# Mutating a nanobody against a bacterial cyclophilin-like protein

The nanobody covers a patch of strands and loops on a bacterial cyclophilin-like domain-containing protein. The strands present aromatic rings, a glutamate and an asparagine. One loop adds a proline and a tryptophan, while another runs from a pair of opposite charges through a tyrosine into small residues.

Target sequence: MKIKISIEGGDVLTATMEDNSAARDFVSLLPITLEMNDFAGTEKAAGSLPKNLSTEDAPQGHKPEAGDLAHYAPWNNLAAFYKADKYAGGLVLLGRIDGDPSALDIAYSITVTIEQLN

Starting nanobody: QVQLQESGGGLVQPGGSLRLSCAASGRTEGNYIMGWFRQAPGKGREFVASIIWNGGWSDYTDSVKGRFTISRDNAKNTMYLQMNNLKPEDTATYYCARSEPKYLRRDESDYDHWGQGTQVTVSS

Predicted complex (target, then binder):
């Protein structure tokens, strides 16, 4: 399963989604437009998603790598990592950005429209 | 300023149980992370469990999963660690810790405030 991430006024990225409950629930919300803020210099993070994602099959947490598209269950958000970060309990991998995530490595907030490809 | 005080440590036989408490005073409003770490003699301080104060999400190191339960009582500003089926390798000084509201972390360097520690000894 692939998705398209269109940055308003900027690049278009694609991502390949994981086969897990949270990723399937996230895809069911598409198309969606999100304002994503820079967080900690490692990721862009949105505010709360319109509904909770199932984490029934998720590991307890995840150590994010550059390119990871993840859900932080405690805040019910979407996070797109352009740099690696430490392990976080409650972080669930949703998918991975295809290729270089560096388009996200900017200090200001962006608006993205995310949609299913195909 | 946050002040943290552990209690409830002691000597227990293998298979036994203890309940640790961590009373917090000072800035207690908002959402923050509380954790338990332990340090055996001659070893570094290692992660045991953590919890997001509001919301109740928790994380555990693998060796205690299923045996230890972290919880909190918001009204008393107190975190607990229920330790069941204790083993000699659980012997350590147990510390409570607190960090600003962010990701549930396992590294001691991510925690800003620490208690004095309480001794847990598991021996025949």
């Amino acid at each position: 399963m692939k998705i398209k991430i269109s940055i308003e006024g900027g690049d278009v990225l694609t991502a390949t989604m994981e086969d897990n409950s949270a990723a399937r629930d996230f895809v069911s919300l598409l198309p969606i437009t999100l304002e994503m803020n820079d967080f900690a210099g490692t990721e862009k993070a949105a505010g709360s998603l319109p509904k909770n994602l199932s984490t029934e099959d998720a590991p307890q947490g995840h150590k994010p790598e550059a390119g990871d598209l993840a859900h932080y269950a405690p805040w019910n958000n979407l996070a797109a990592f352009y740099k690696a970060d430490k392990y976080a309990g409650g972080l669930v991998l949703l998918g991975r950005i295809d290729g270089d995530p560096s388009a996200l490595d900017i200090a200001y907030s962006i608006t993205v429209t995310i949609e299913q490809l195909n | 300023q946050v002040q943290l005080q552990e209690s409830g440590g002691g000597l227990v036989q293998p298979g036994g149980s203890l309940r640790l408490s961590c009373a917090a005073s000072g800035r207690t409003e908002g959402n923050y992370i509380m954790g338990w770490f332990r340090q055996a003699p001659g070893k570094g301080r290692e992660f045991v469990a953590s919890i997001i104060w509001n919301g109740g999400w928790s994380d555990y190191t693998d060796s205690v999963k299923g045996r230890f339960t972290i919880s909190r009582d918001n009204a008393k500003n107190t975190m607990y660690l229920q330790m069941n089926n204790l083993k000699p390798e659980d012997t350590a000084t147990y510390y409570c810790a607190r960090s600003e509201p962010k990701y549930l972390r396992r590294d001691e360097s991510d925690y800003d405030h620490w208690g004095q520690g309480t001794q847990v000894t598991v021996s025949s």

Structures and outcomes here are computed rather than measured, with effects on binding judged from each predicted interface. Numbering is sequential along each chain and follows no antibody scheme.

At the start, the binder's CDR3 loop meets the target's F39, E43, Y72 and the stretch from D85 to G89. CDR2 lies against the target's A73, P74, Y87 and G89, and the framework reaches its Q60. Every mutation is in the binder, and each mutant is built from and compared with the incumbent, the best design so far.

1. S58D is paired with a change in CDR3, giving S58->D + D110->N. In CDR2, S58 only grazes the target's Q60, while D110 forms a salt bridge with the target's K86. The mutant comes out behind in the prediction, and the starting design stays. No reliable complex emerges to inspect. Neutralizing the partner of K86 may be costly, but the new charge at 58 could also contribute.

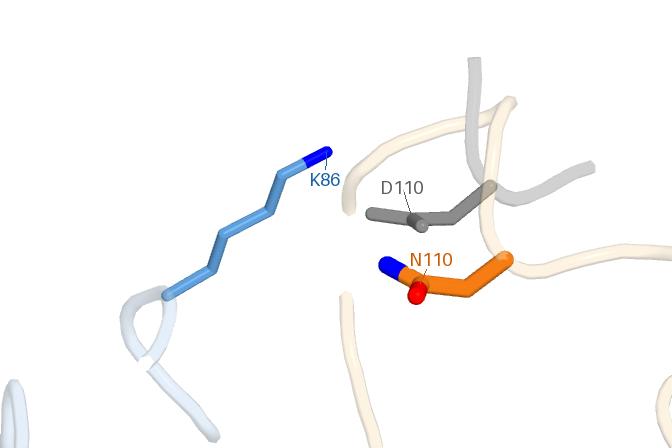
D110->N is shown beside target K86, with the old side chain in gray, the new one in orange and the target in blue. Each close-up shows one of several predicted models, with close polar atoms joined by dashes; a bond that most other predictions lack is treated as absent in the text.

2. W57->F + R105->Y. W57 in CDR2 rests against the target's A73 and P74. R105 in CDR3 pairs with the target's D85 and hydrogen-bonds to the backbone of K86 and Y87. In the prediction this pair comes out behind the starting design, and its placement is uncertain. Phenylalanine offers less surface than tryptophan, and tyrosine cannot form a salt bridge, so either loss might matter.

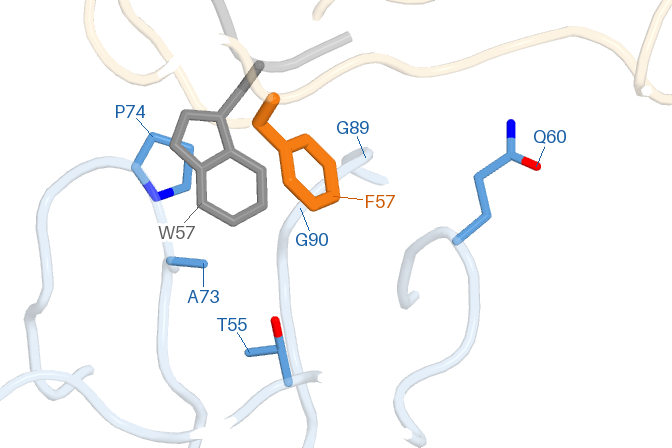
W57->F is shown with target residues including Q60, A73, P74 and G89.

3. D59->S + R105->Y. D59 in CDR2 hydrogen-bonds to the target's Y87 and lies against Y87 and G89, while R105 holds the same loop at D85. The mutant comes out behind in the prediction, leaving the incumbent unchanged. Its contacts cannot be read with confidence, but a shorter residue at 59 and a neutral one at 105 plausibly loosen the hold on that loop.

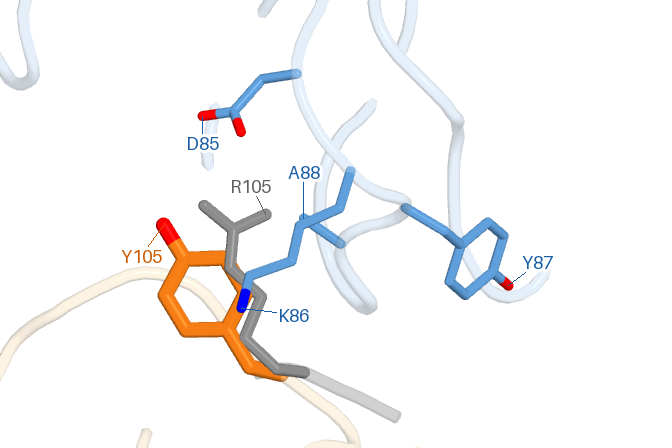
R105->Y is shown with target D85, K86, Y87 and A88.

4. W57->Y + K102->Y. W57 covers the target's A73 and P74, and K102 in CDR3 hydrogen-bonds to the target's Y72 through its own backbone. This mutant comes out far ahead in the prediction and becomes the incumbent. Y57 keeps the packing and adds a hydrogen bond to the backbone of A73. Y102 keeps the backbone bond, settles against the target's F39, Y72 and W75, and hydrogen-bonds to N77. A ring with a polar tip seems well suited to this aromatic cluster, although the two mutations share the credit.

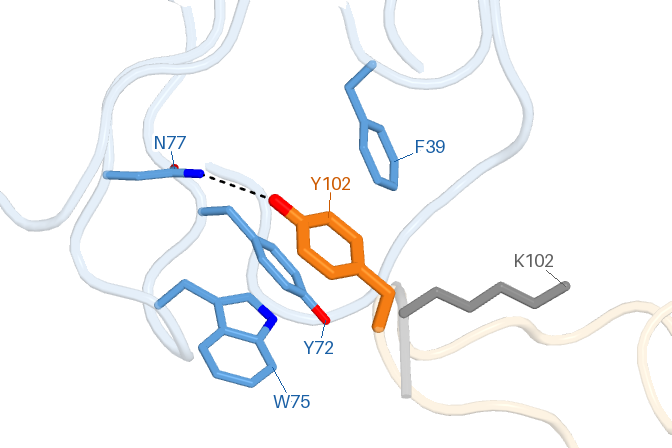
K102->Y is shown with target F39, Y72, W75 and N77.

5. N31->H + Y103->K. N31 in CDR1 just brushes the target's W75. Y103 in CDR3 sits among the target's F39, E43, Y72 and A88, hydrogen-bonding to E43. Against the new incumbent, the mutant comes out far behind in the prediction and has no dependable docking arrangement. Lysine could complement E43, but its slender chain may fill the space poorly. The histidine's part is unknown.

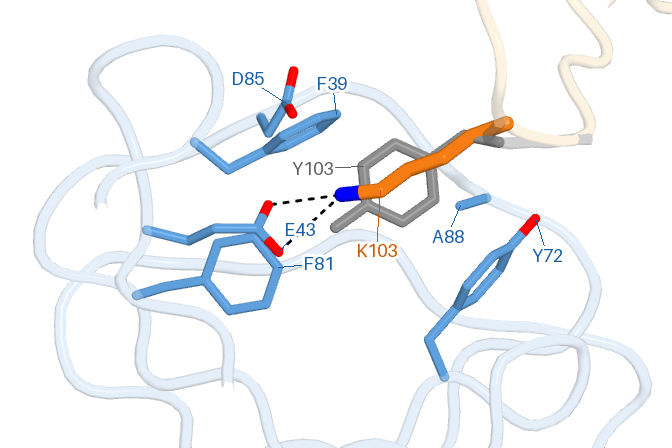
Y103->K is shown with target residues including F39, E43, Y72 and A88.

6. Y102->K + R105->Y. Y102 contacts the target's aromatic cluster and N77, and R105 bridges to the target's D85. The prediction puts this mutant far behind, without a trustworthy model of the complex. Returning to lysine presumably gives up the ring packing at 102, just as the charge pairing at 105 disappears.

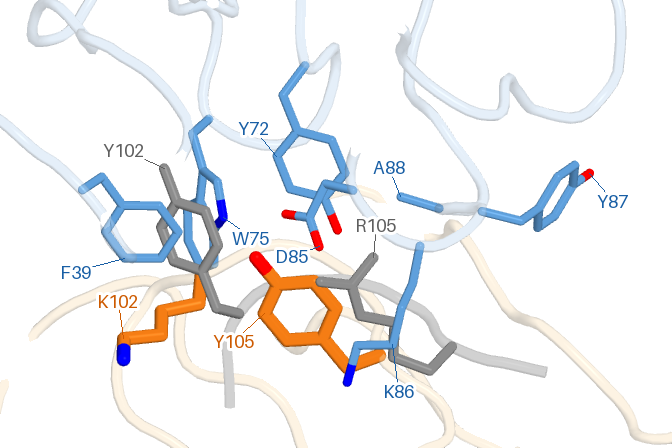
Y102->K + R105->Y is shown with target F39, Y72, W75 and D85 through A88.

7. S58->T + D107->N. Both original residues are peripheral: S58 skims the target's Q60, and D107 in CDR3 makes marginal contact with the target's K86. The mutant comes out far behind in the prediction, and its position on the target is unresolved. Such light contacts do not explain so large a drop. Longer-range attraction to K86 or a change in loop shape might be involved.

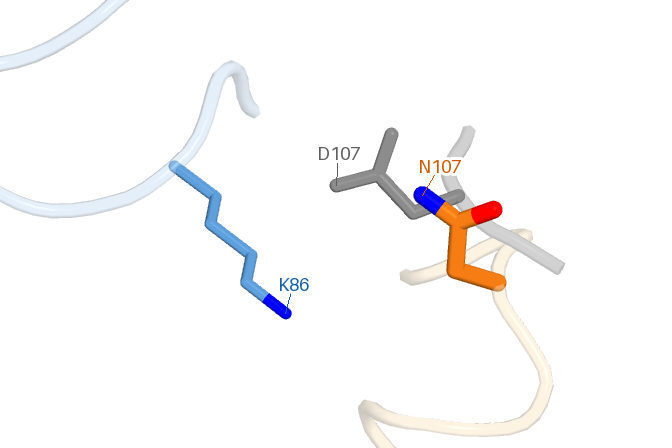
D107->N is shown beside target K86.

8. S58->R + R105->Y. S58 lies at the fringe of the target's Q60, while R105 engages the target's D85 and the neighboring backbone. This combination comes out far behind in the prediction and yields no convincing complex. The binder's net charge is preserved, which suggests that an arginine in CDR2 cannot stand in for one beside D85. Its bulk at 58 may also do harm.

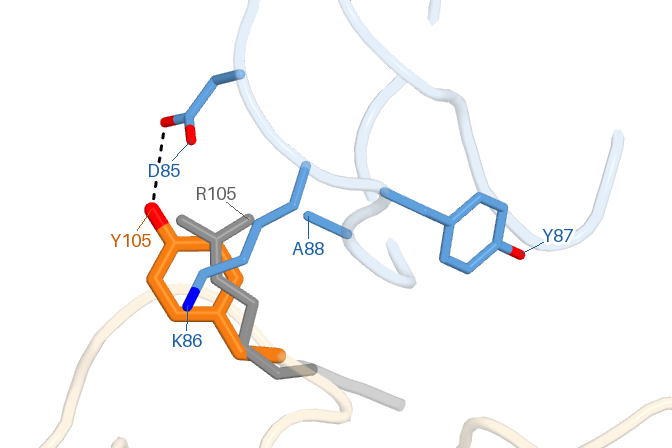
R105->Y is shown against the target loop from D85 to A88.

9. Y103->R + R105->D. Y103 fills the space by the target's F39, E43, Y72 and A88, and R105 is the partner of the target's D85. The pair comes out far behind in the prediction, so mutant 4 remains the incumbent. The new contacts are uncertain. Aspartate at 105 would face another acid, making repulsion a likely cause, and the arginine at 103 cannot be judged separately.

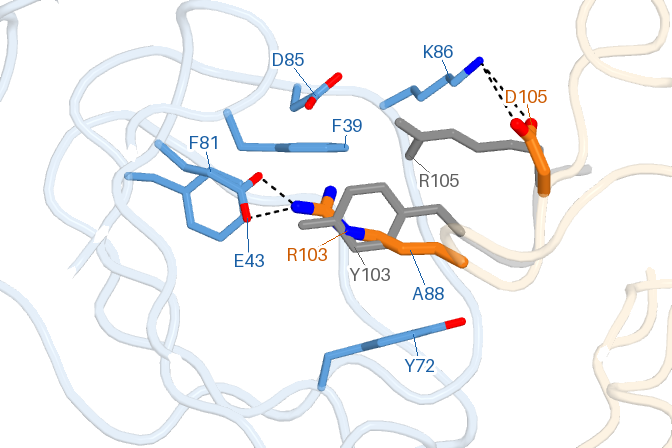
Y103->R + R105->D is shown with target residues including F39, E43, D85 and K86.

10. Y102->V + D107->Q. Y102 leans on the target's F39, Y72 and W75 and bonds to N77, whereas D107 scarcely reaches the target's K86. In the prediction the mutant comes out far behind, with no settled orientation. Valine is probably too short to span the aromatic cluster, and removing the charge at 107 may add to the cost.

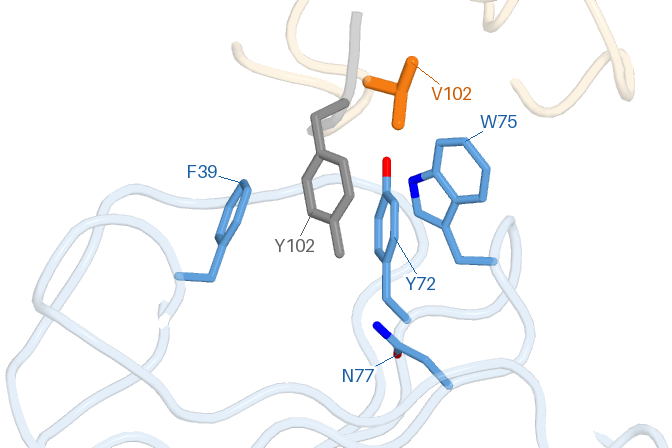
Y102->V is shown with target F39, Y72, W75 and N77.

11. I52->Y + Y103->R. I52 in CDR2 touches the target's P74, and Y103 lies among the target's F39, Y72 and A88 while bonding to E43. The mutant comes out ahead in the prediction, and both mutations carry forward. Y52 retains the P74 contact and hydrogen-bonds to Y72. R103 fits against the target's F39, Y72, W75 and A88 and forms salt bridges with E43 and D85. Its flat, charged head may serve rings and acids alike, better than lysine's tip could. Meanwhile the binder's Y102 loses its backbone bond to Y72 and its packing with Y72 and W75. Either mutation could account for the net gain.

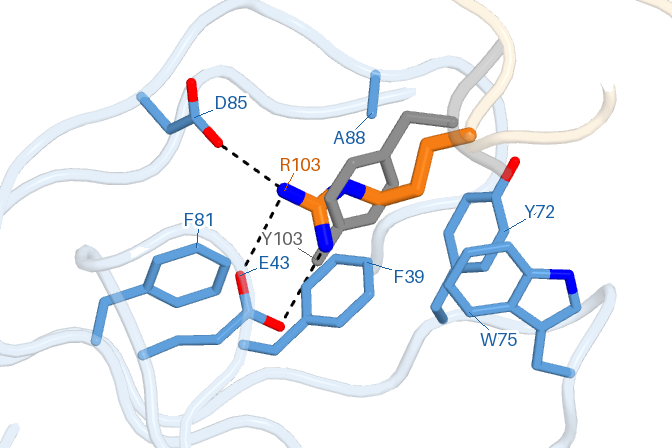
Y103->R is shown with target residues including F39, E43, Y72, W75 and D85.

12. D59->N + Y102->T. In this incumbent, D59 hydrogen-bonds to the target's Q60 and contacts G89, and Y102 rests on the target's F39. The mutant comes out far behind in the prediction and cannot be placed reliably. Even a less engaged ring at 102 may be hard for a small threonine to replace, or the charge at 59 may matter.

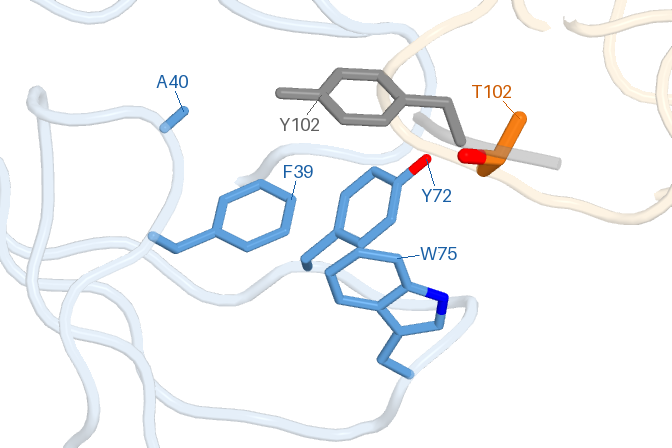
Y102->T is shown with target F39, A40, Y72 and W75.

13. Y102->L + R106->M. Y102 meets the target's F39, while R106 in CDR3 lies along the target's Y87 and hydrogen-bonds to it. The prediction leaves this mutant far behind, its interface undetermined. Both replacements are hydrophobic, but leucine has no flat ring and methionine cannot donate a side-chain hydrogen bond. Greasy bulk alone appears insufficient in at least one of these places.

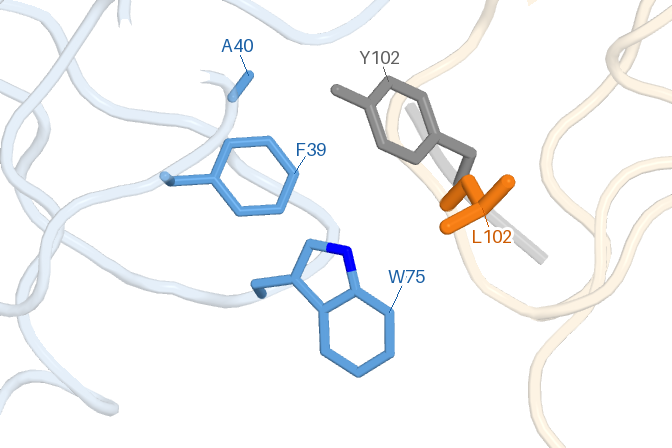
Y102->L is shown with target F39, A40 and W75.

14. Y57->L + R105->T. Y57 covers the target's A73 and P74. R105 pairs with the target's D85 while lying against the like-charged K86. This mutant comes out far behind in the prediction, and no credible arrangement is found. Threonine would remove the nearby like charge but also the salt bridge, and leucine may cover the proline less well than a ring does.

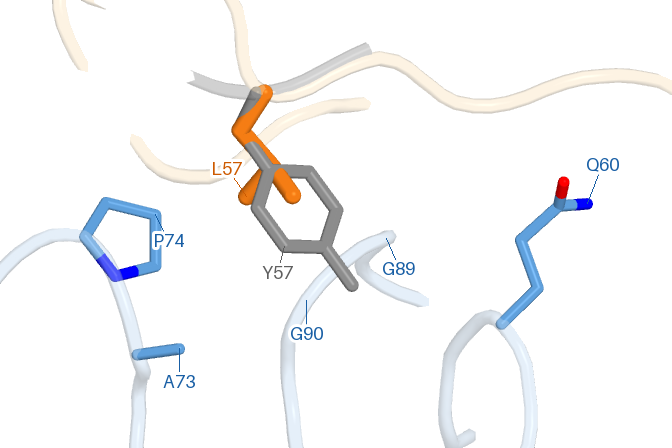
Y57->L is shown with target Q60, A73, P74, G89 and G90.

15. L104->F + R105->Y. L104 in CDR3 sits against the target's G89, and its backbone hydrogen-bonds to the target's Y72 and to the backbone of G89. R105 contacts the target's D85 and K86. The pair comes out far behind in the prediction, so mutant 11 stays. With the complex in doubt, the cause is conjecture: a larger residue at 104 could disturb the backbone pairing, on top of the lost salt bridge.

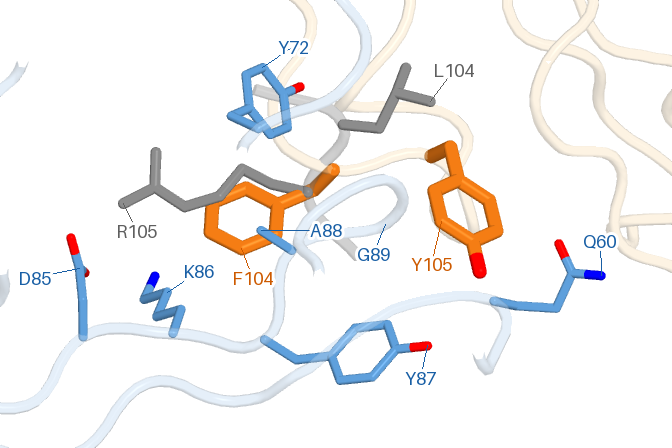
L104->F + R105->Y is shown with target Q60, Y72 and D85 through G89.

16. P101->A + R103->Y. P101 in CDR3 has no consistent contact with the target. R103 touches the target's aromatic cluster and A88 and bridges to E43 and D85. In the prediction the mutant comes out ahead, and it becomes the incumbent. A101 likewise makes no lasting contact, and Y103 recovers its earlier packing and its hydrogen bond to E43. Elsewhere in the binder, Y102 regains the target's Y72 and W75, Y52 reaches W75, and D107 loses a salt bridge it had formed with K86. Removing the proline may let the loop adjust, or tyrosine at 103 may leave W75 more available to neighboring rings.

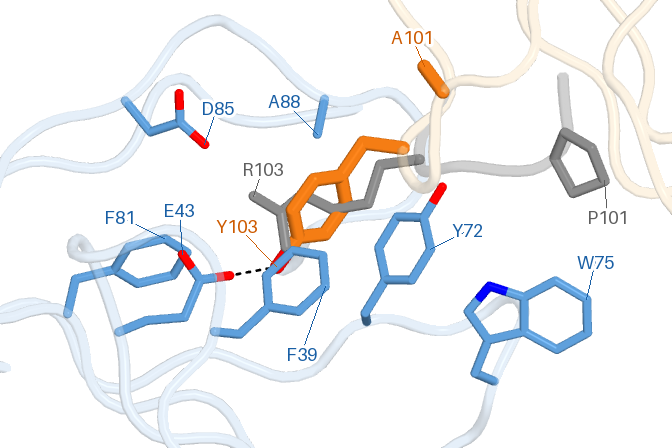
P101->A + R103->Y is shown with target residues including F39, E43, Y72, W75 and D85.

Mutant 16 is the best design overall and comes out far ahead of the start in the prediction, with a confidently modelled interface. It carries I52->Y + W57->Y + P101->A + K102->Y, and position 103 is back to its original tyrosine.

Final nanobody: QVQLQESGGGLVQPGGSLRLSCAASGRTEGNYIMGWFRQAPGKGREFVASIYWNGGYSDYTDSVKGRFTISRDNAKNTMYLQMNNLKPEDTATYYCARSEAYYLRRDESDYDHWGQGTQVTVSS

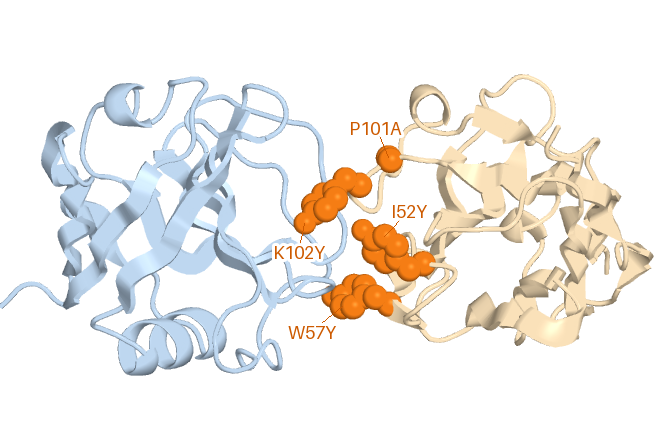
The whole final complex shows the target in pale blue and the binder in pale orange, with orange spheres for side chains that differ from the start.

For this target, the predictions favor rings with polar tips around its F39, Y72, P74 and W75. Tyrosines at binder positions 52 and 57 cover P74, and Y52 also bonds to Y72. Tyrosine at 102 spans the aromatic cluster and reaches N77, while tyrosine at 103 combines packing with a hydrogen bond to E43. Arginine is also accommodated at 103, at least alongside Y52.

Along the target loop from D85 to G89, the predictions favor keeping the binder's original residues: arginine at 105 for D85, aspartate at 110 for K86, arginine at 106 and aspartate at 59 for Y87, and leucine at 104 with its backbone paired to G89. The binder's framework residues Y60 and K65 hold the edge at the target's Q60.

The predictions disfavor mutants that put nonaromatic residues at 57 or 102, put lysine at 103, replace R105, alter S58, or remove the acids at 59, 107 and 110. Every mutation comes paired with another, so these cautions apply to combinations, and the most consistently repeated ones are to keep the ring at 102 and the arginine at 105.